The binder, a nanobody, covers a patch of helices and loops on the DUF2384 domain-containing protein from Ferrimonas sediminicola. One part of this surface is a loop presenting a proline, an arginine and a tyrosine. The other combines a leucine and a histidine on helices with two acidic loop residues.

Target sequence: MLMDNNNYFYKALGLETGGHGVLTFDHIDKLIKITGLPREQAHSALAVSPWHGAEKLLTDEQRALLERFIQAYAATLVLHEGDYDGASHWFTSPVRGLGYNCPIDLLTSDESTQRIITVIRRIEHGVYQ

Starting binder sequence: EVQLVESGGGLVQPGGSLRLSCAASGRSVSTYDGGWYRQAPGKGRELVAGISPDGGSTGYADSVKGRFTISRDNAKNTLYLQMNSLRPEDTAVYYCAFWVLRRRGGRFSNYDYWGQGTLVTVSS

Here is the predicted structure of the unmutated complex.
């Protein structure tokens, strides 16, 4: 848990371990830059409008989505041993254990996000894929 | 090295049915996940249905659940999509695909094979 790829990922986003800082649109931009995810797809997953440039604060919904996004992506990155290209490809691919949904499309609730985490753990233990 | 050829598309009235086939050649696809995607004019490509290598697990887009059924026959190296209760919004080019996601050394290798597409038009 401590000092794993999750820790480095949070630090790269400018967040302390544990994620206690205020999340902003700058964190979304950093997330997209670091991960290489398609901007339109990431924005859609985060309920970010095309004209958010005048906004400074995330809504409560956007904050919750970003928290879940970071959590699920961090776990994906651990599965891929720090390989952002592999992690981002998986995160945007239809996954058998998720009923052929893409992980990036399942961040709308805590329950669906936890399904992503569970699938990752099963892959790590050789149960799926 | 894998060639995928879709067939079964065409013009059909709303409420009608079509069955799409995707014949794979060049190598066996029996260890691959299979799926059908569609792309309507001016829209992005979306997954319609997916199926596991052994056929035991399937998934469907919400817009087609209960109307479409994906299946495969590994002995014939072929993927199918049965489309029932068709609607005008199902009009699209339909593509079959096979892929495998493998974890190795922190990176998934993904081998995607795509067909050329078959047009389905649902119109009165």
């Amino acid at each position: 848990m401590l000092m794993d790829n999750n820790n480095y990922f949070y630090k790269a986003l400018g967040l302390e371990t544990g994620g206690h800082g205020v999340l902003t649109f700058d964190h979304i931009d950093k997330l997209i830059k670091i991960t290489g995810l398609p901007r339109e797809q990431a924005h859609s997953a985060l309920a970010v409008s095309p004209w958010h440039g005048a906004e400074k604060l995330l809504t409560d919904e956007q904050r919750a989505l970003l928290e879940r996004f970071i959590q699920a992506y961090a776990a994906t990155l651990v599965l891929h041993e720090g390989d952002y290209d592999g992690a981002s490809h998986w995160f945007t691919s239809p996954v058998r254990g998720l009923g052929y949904n893409c992980p990036i499309d399942l961040l709308t609730s805590d329950e669906s996000t936890q399904r992503i985490i569970t699938v990752i753990r099963r892959i790590e233990h050789g149960v799926y894929q | 090295e894998v060639q995928l050829v879709e067939s079964g598309g065409g013009l059909v009235q709303p409420g009608g049915s079509l069955r799409l086939s995707c014949a794979a050649s060049g190598r066996s696809v029996s260890t691959y996940d299979g799926g059908w995607y569609r792309q309507a004019p001016g829209k992005g490509r979306e997954l319609v249905a997916g199926i596991s290598p052994d056929g035991g697990s399937t998934g469907y887009a919400d817009s087609v659940k209960g109307r479409f059924t994906i299946s495969r026959d590994n002995a014939k190296n072929t993927l199918y999509l049965q489309m029932n209760s068709l609607r005008p919004e199902d009009t699209a080019v339909y593509y079959c695909a096979f892929w495998v996601l493998r974890r190795r050394g922190g990176r998934f290798s993904n081998y995607d094979y795509w067909g050329q597409g078959t047009l389905v038009t649902v119109s009165s």

Residues are numbered sequentially along each chain, not by an antibody scheme. All structures and binding outcomes here are computed predictions, not measurements.

At the start, the binder's D33 in CDR1 forms a salt bridge with target R96 and a hydrogen bond with target Y100. Binder residues L47, I51, S52, P53 and W99 gather around the same loop. In CDR3, R103 and R107 pair with the target's E81 and D83, while F108 and N110 rest against the target's L79 and H89.

## Variant 1

I51→W + F108→V ranks far worse than the starting design. Before the changes, I51 in CDR2 makes a backbone hydrogen bond to target Y100, and F108 lies against target L79. The variant cannot be placed reliably on the target. Tryptophan may crowd CDR2, or valine may be too short to cover the leucine, but the two effects cannot be separated.

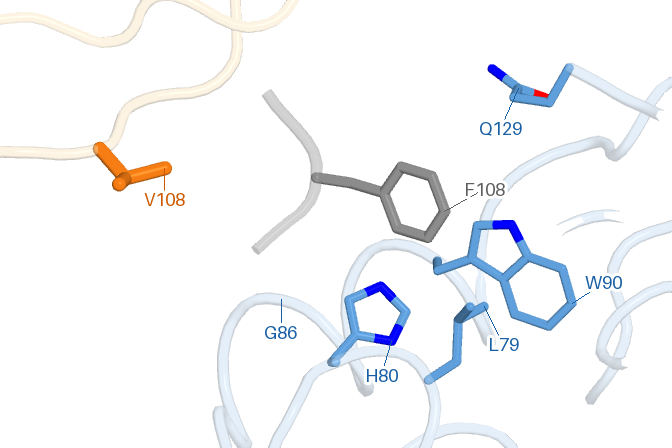
F108→V, with the variant laid onto the earlier pose near target L79, H80 and W90; the old side chain is gray, the new one orange and the target's residues blue. These views use one predicted model apiece and draw its polar contacts as dashes; the description keeps to bonds found in a majority of the models.

## Variant 2

With P53→V + G106→T, the binder is predicted to bind far more weakly than the starting design. P53 in CDR2 originally sits against target R96, and G106 in CDR3 grazes target E81. No dependable pose emerges afterward. Proline restricts a backbone and glycine permits unusual turns, so either replacement could reshape a binding loop.

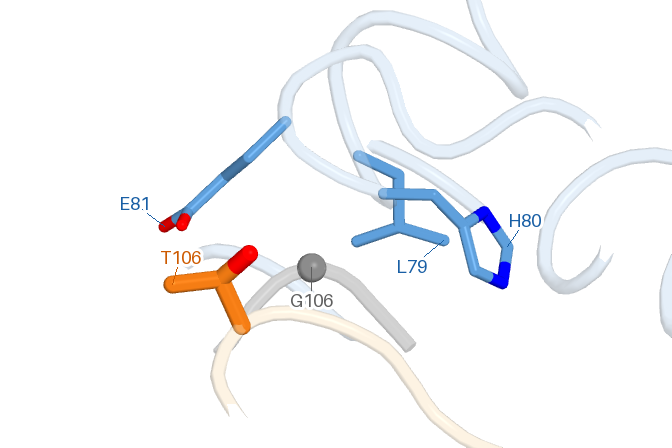
G106→T, with the variant overlaid on the earlier pose beside target L79, H80 and E81.

## Variant 3

S52→E + R107→P also ranks far worse, leaving the starting design as the running best. There, S52 in CDR2 touches target R96 and makes a backbone hydrogen bond to target Y100, while R107 pairs with target D83. The variant's position is uncertain. Glutamate may be too large for the serine's place despite the nearby arginine, and proline both removes a charge and constrains CDR3.

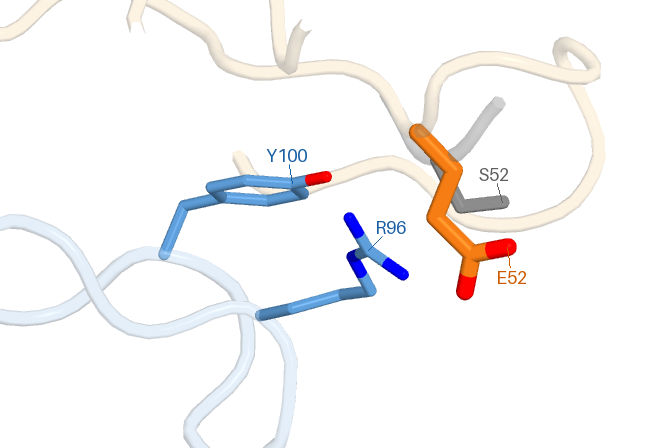
S52→E beside target R96 and Y100.

## Variant 4

S57→E + F108→Y is predicted to bind far more tightly than the starting design and becomes the running best, with both changes carried forward. In CDR2, S57 only brushes target Y100, whereas E57 lies against target R96, bringing a negative charge near a positive one. In CDR3, Y108 keeps the contact with target L79, reaches target I123 and hydrogen-bonds to that residue's backbone, as tyrosine's added hydroxyl allows. The binder's W99 also gains a hydrogen bond to the backbone of target P94. Either change, or both, could account for the gain.

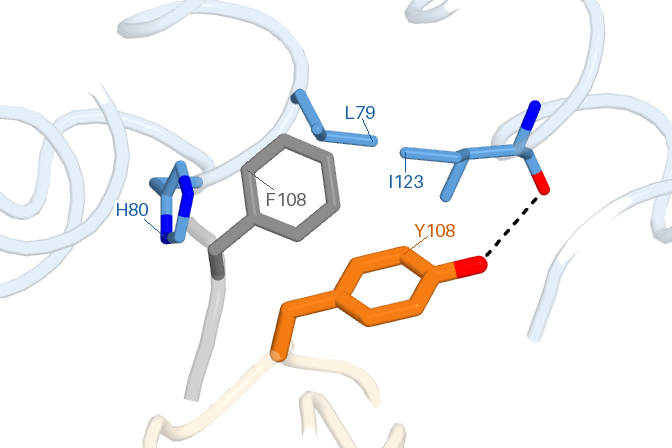
F108→Y, with the old binder laid onto the new pose near target L79, H80 and I123.

## Variant 5

G106→A + R107→H ranks worse than the running best. A106 makes only glancing contact with the target, much as glycine does. H107 trades the arginine's packing and salt bridge with target D83 for a hydrogen bond to the backbone of target H80. A mostly neutral histidine is plausibly a poorer partner for this acidic stretch, though alanine may also hinder the CDR3 turn.

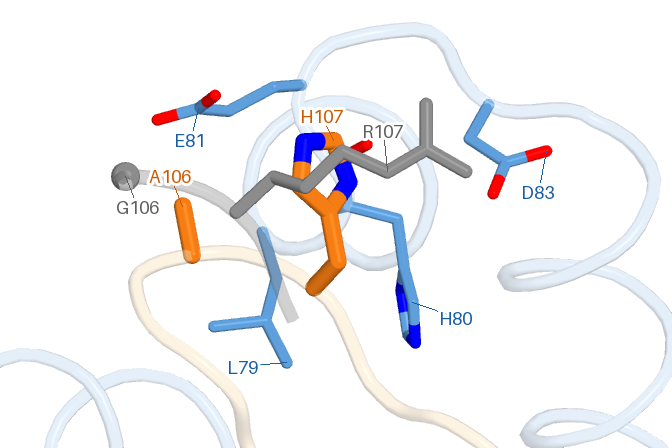
G106→A + R107→H alongside target L79, H80, E81 and D83.

## Variant 6

Predicted binding is far weaker with G34→I + N110→L, and the running best stands. G34 in CDR1 has no persistent target contact, while N110 in CDR3 rests on target H89 and hydrogen-bonds to the backbone of target G86. The variant has no trustworthy pose. Isoleucine might disturb the nanobody's own packing next to D33, or the asparagine's hydrogen bond might be missed.

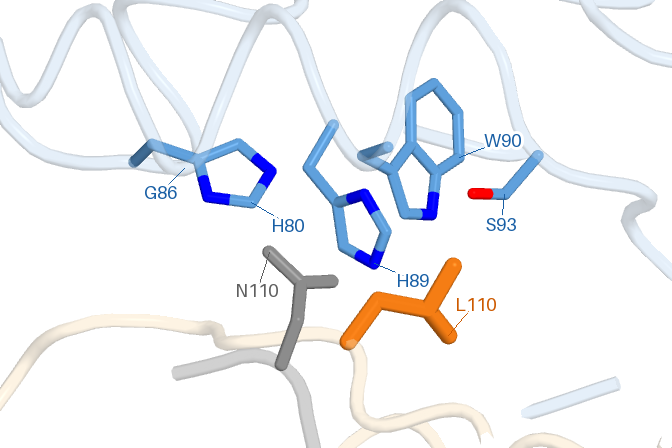
N110→L among target H80, G86, H89, W90 and S93.

## Variant 7

S109→R + N110→L ranks better, and both CDR3 changes join the running best. S109 has no lasting target contact, but R109 forms a salt bridge with target D83. L110 gives up the hydrogen bond to target G86 and still lies against target H89, whose ring can suit a nonpolar neighbor. The new charge pair is a plausible source of the gain, although it is not tested alone. Since leucine is acceptable here, G34→I becomes the likelier cause of the drop in variant 6.

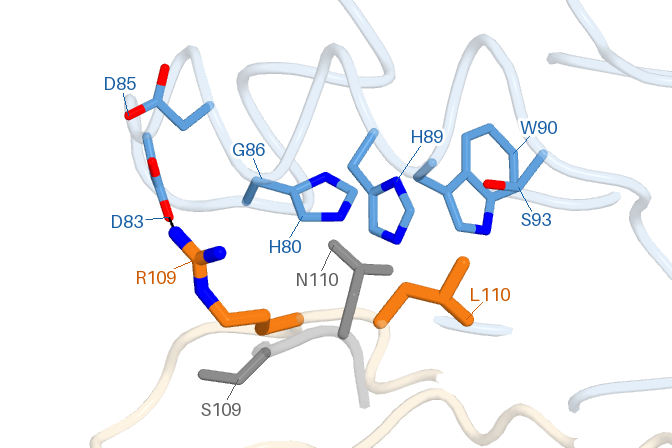
S109→R + N110→L with target residues including D83, G86 and H89.

## Variant 8

I51→L + Y108→K ranks about the same, so variant 7 remains the running best. L51 preserves the backbone hydrogen bond to target Y100, which needs no particular side chain. K108 loses the tyrosine's hold on target L79 and I123 and only skims target L79, H80, E81 and D83. Elsewhere, the binder's L101 leaves target W90 and its R107 leaves target E81, while its R103 gains a salt bridge with that glutamate. Charge attraction may offset the lost packing, and tyrosine at 108 appears replaceable in this setting.

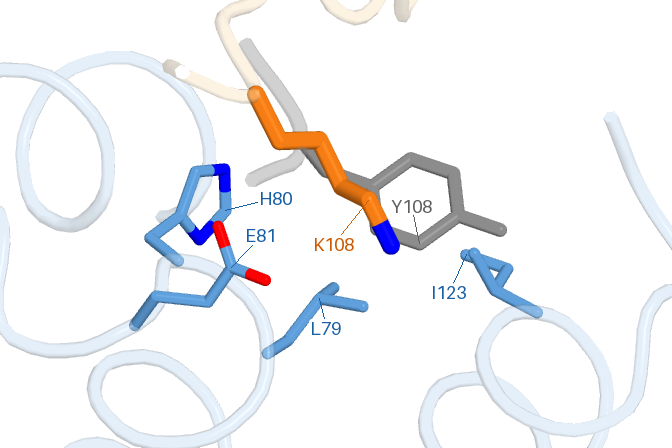
Y108→K near target L79, H80, E81 and I123.

## Variant 9

The pair S52→R + G59→D is predicted to bind far more weakly than the running best. Both changes are in CDR2, where S52 engages target R96 and Y100, and G59 lightly touches target G99 and Y100. No reliable complex is found. Arginine would put bulk and like charge beside target R96. Together with variant 3, this suggests that position 52 has little room for a long side chain of either charge, though D59 may contribute.

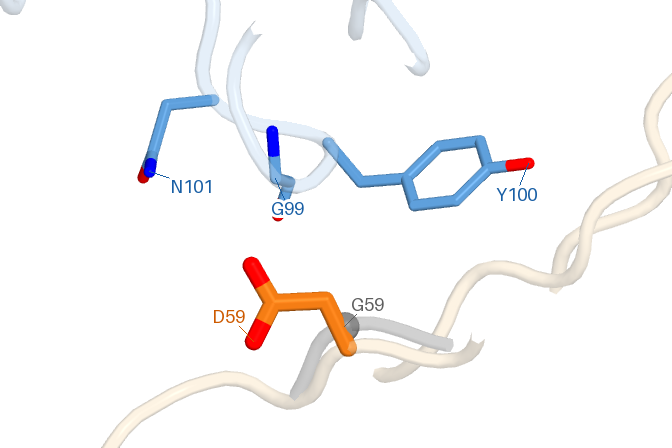
G59→D, with the variant superimposed on the earlier pose by target G99, Y100 and N101.

## Variant 10

L101→F + D112→T, both in CDR3, ranks worse than the running best. F101 retains the leucine's contacts with target W90 and I123 and adds target L79 and H80. T112, however, loses the aspartate's hydrogen bond to target H89. The binder's W99 also loses its bond to the backbone of target P94, and at target E81 a salt bridge from R103 replaces the contact from R107. The broader nonpolar contact apparently does not make up for the lost hydrogen bonds.

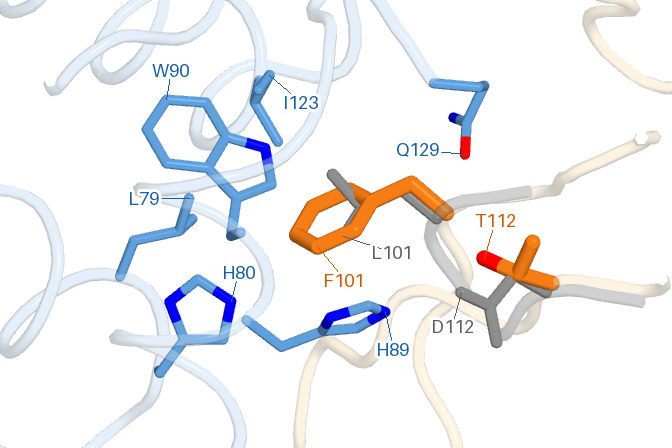
L101→F + D112→T with target L79, H80, H89, W90 and I123.

## Variant 11

Against the running best, D33→W + G50→Y ranks far worse. D33 normally ties target R96 and Y100 together through a salt bridge and a hydrogen bond, and G50 in CDR2 just reaches the same tyrosine. The variant settles into no convincing pose. Tryptophan cannot supply the charge, and two large rings probably leave too little space for the target loop.

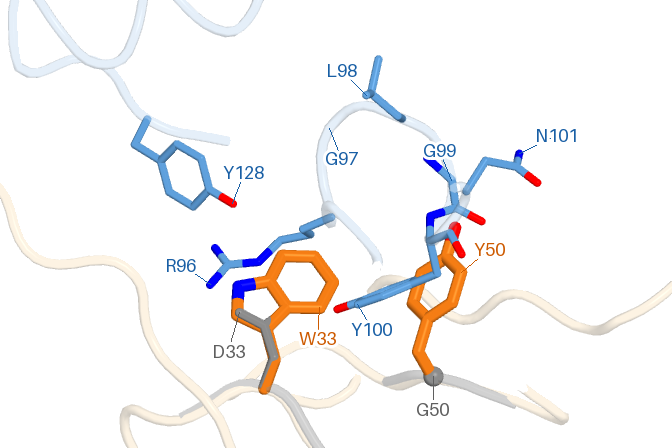
D33→W + G50→Y, with the variant laid onto the earlier pose around target R96, G99, Y100 and Y128.

## Variant 12

G50→L + Y108→I is predicted to bind far more weakly and is not kept. The binder adopts a different pose. L50 meets target T118, R122 and V127, where glycine lay near target Y100. I108 abandons target L79 and I123 for target A64 and R68, with a backbone hydrogen bond to target E67. These contacts may reflect displacement from the original site, perhaps because leucine crowds the target's tyrosine.

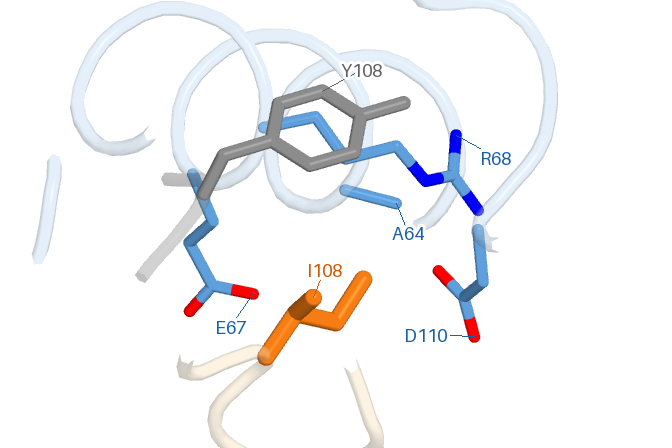
Y108→I, with the old binder overlaid on the new pose near target A64, E67, R68 and D110.

## Variant 13

R107→L + R109→H ranks worse than the running best. R107's packing against target E81 and R109's salt bridge with target D83 both dwindle to faint contacts. The binder's Y108 also loses its hydrogen bond to target I123, although R103 gains a salt bridge with target E81. As in variant 5, taking positive charge out of CDR3 seems to cost it some of its fit to the acidic stretch.

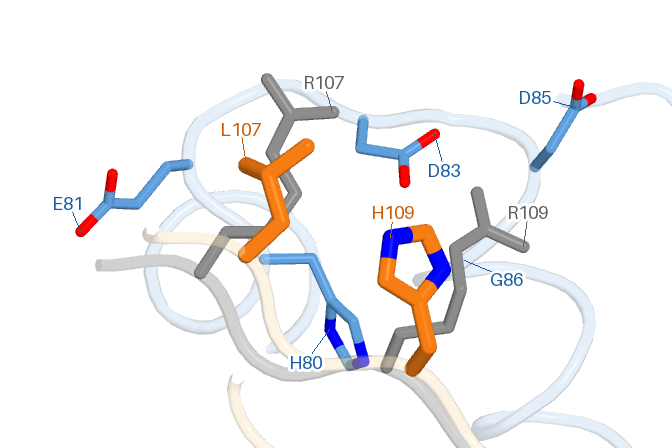
R107→L + R109→H facing target H80, E81, D83 and D85.

## Variant 14

With D33→I + E57→W, predicted binding is far weaker than for the running best. Both original acidic residues contact target R96, and D33 also hydrogen-bonds to target Y100. The variant's placement is too uncertain to assign new contacts. Surrounding an arginine with nonpolar groups in place of carboxylates is a likely penalty, consistent with variant 11.

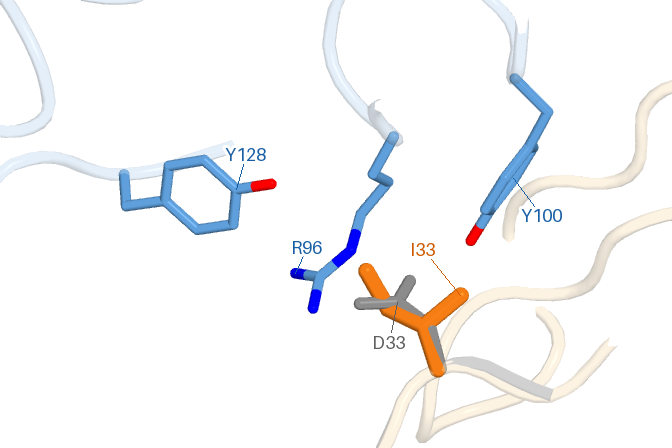
D33→I, with the variant superimposed on the earlier pose beside target R96, Y100 and Y128.

## Variant 15

G50→A + P53→Y ranks worse, leaving the running best unchanged. A50 presses on target Y100 more than glycine does, Y53 keeps proline's contact with target R96, and the binder's E57 gains a salt bridge to that arginine. However, target Y100 loses its contact with binder L47 and its backbone hydrogen bond with binder I51, and W99 no longer hydrogen-bonds to target P94. The added bulk seems to nudge the target loop out of its seat.

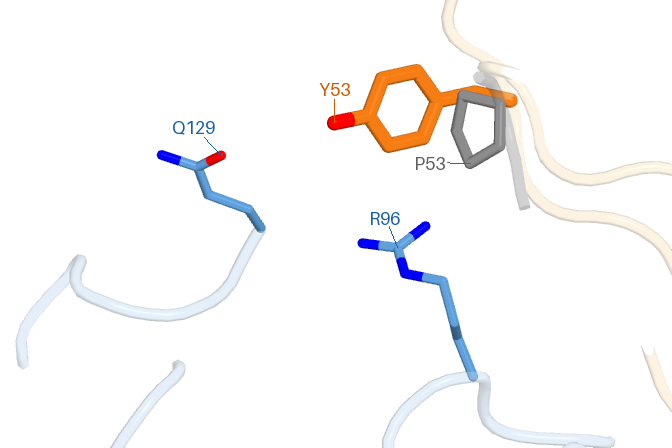
P53→Y next to target R96 and Q129.

## Variant 16

G50→D + G59→A is predicted to bind more weakly than the running best. The two glycines originally lie at the edge of target Y100. In the variant the pose shifts, with D50 forming a salt bridge to target R122 and A59 touching target R122 and Q129. Side chains here may obstruct the original fit, and the new charge pair does not appear to compensate.

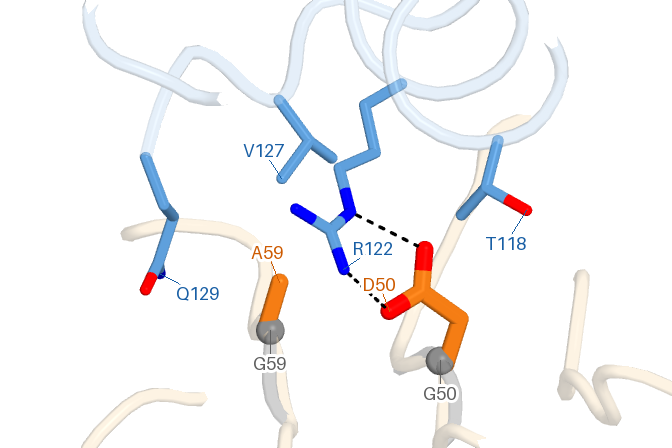
G50→D + G59→A, with the old binder laid onto the new pose by target T118, R122, V127 and Q129.

## The final design and the target's preferences

The overall best is variant 7, which carries S57→E + F108→Y + S109→R + N110→L. It ranks far better than the start, and its interface is predicted with confidence.

Final binder sequence: EVQLVESGGGLVQPGGSLRLSCAASGRSVSTYDGGWYRQAPGKGRELVAGISPDGGETGYADSVKGRFTISRDNAKNTLYLQMNSLRPEDTAVYYCAFWVLRRRGGRYRLYDYWGQGTLVTVSS

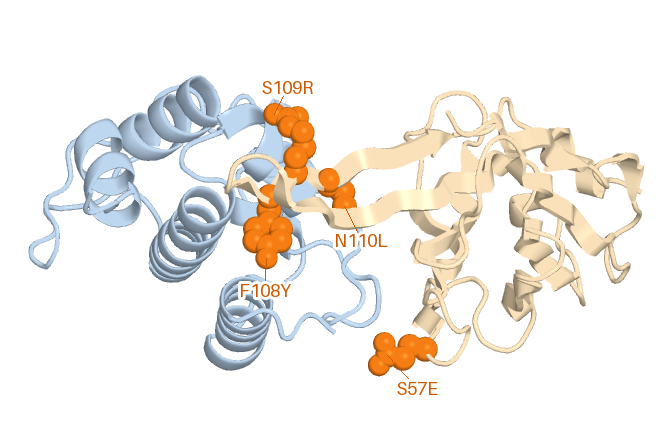
The whole final complex, with the target pale blue, the binder pale orange and the side chains that differ from the start as orange spheres.

The predictions favor a close fit around the target's P94, R96 and Y100. On the binder, that means acidic D33 and E57 near the arginine, compact S52 and P53 beside them, and aromatic or nonpolar Y37, L47 and W99 against the proline. Position 51 contributes through its backbone and appears to accept leucine as well as isoleucine.

Across the rest of the site, they favor CDR3 arginines at 107 and 109 facing target E81 and D83, with L110 and the hydrogen-bonding D112 at target H89. The binder's L101 and Y108 cover the nonpolar patch of target L79, W90 and I123, although a variant with lysine at 108 ranks about as well.

Because every change comes paired with another, preferences at single positions remain inferences. With that limit, the predictions argue against removing the binder's acid at 33, stripping positive charge from 107 and 109, lengthening the side chain at 52, or replacing P53 or the glycines at 34, 50, 59 and 106. The pattern is most consistent at binder position 50, where every variant that adds a side chain ranks worse, even when it makes new contacts.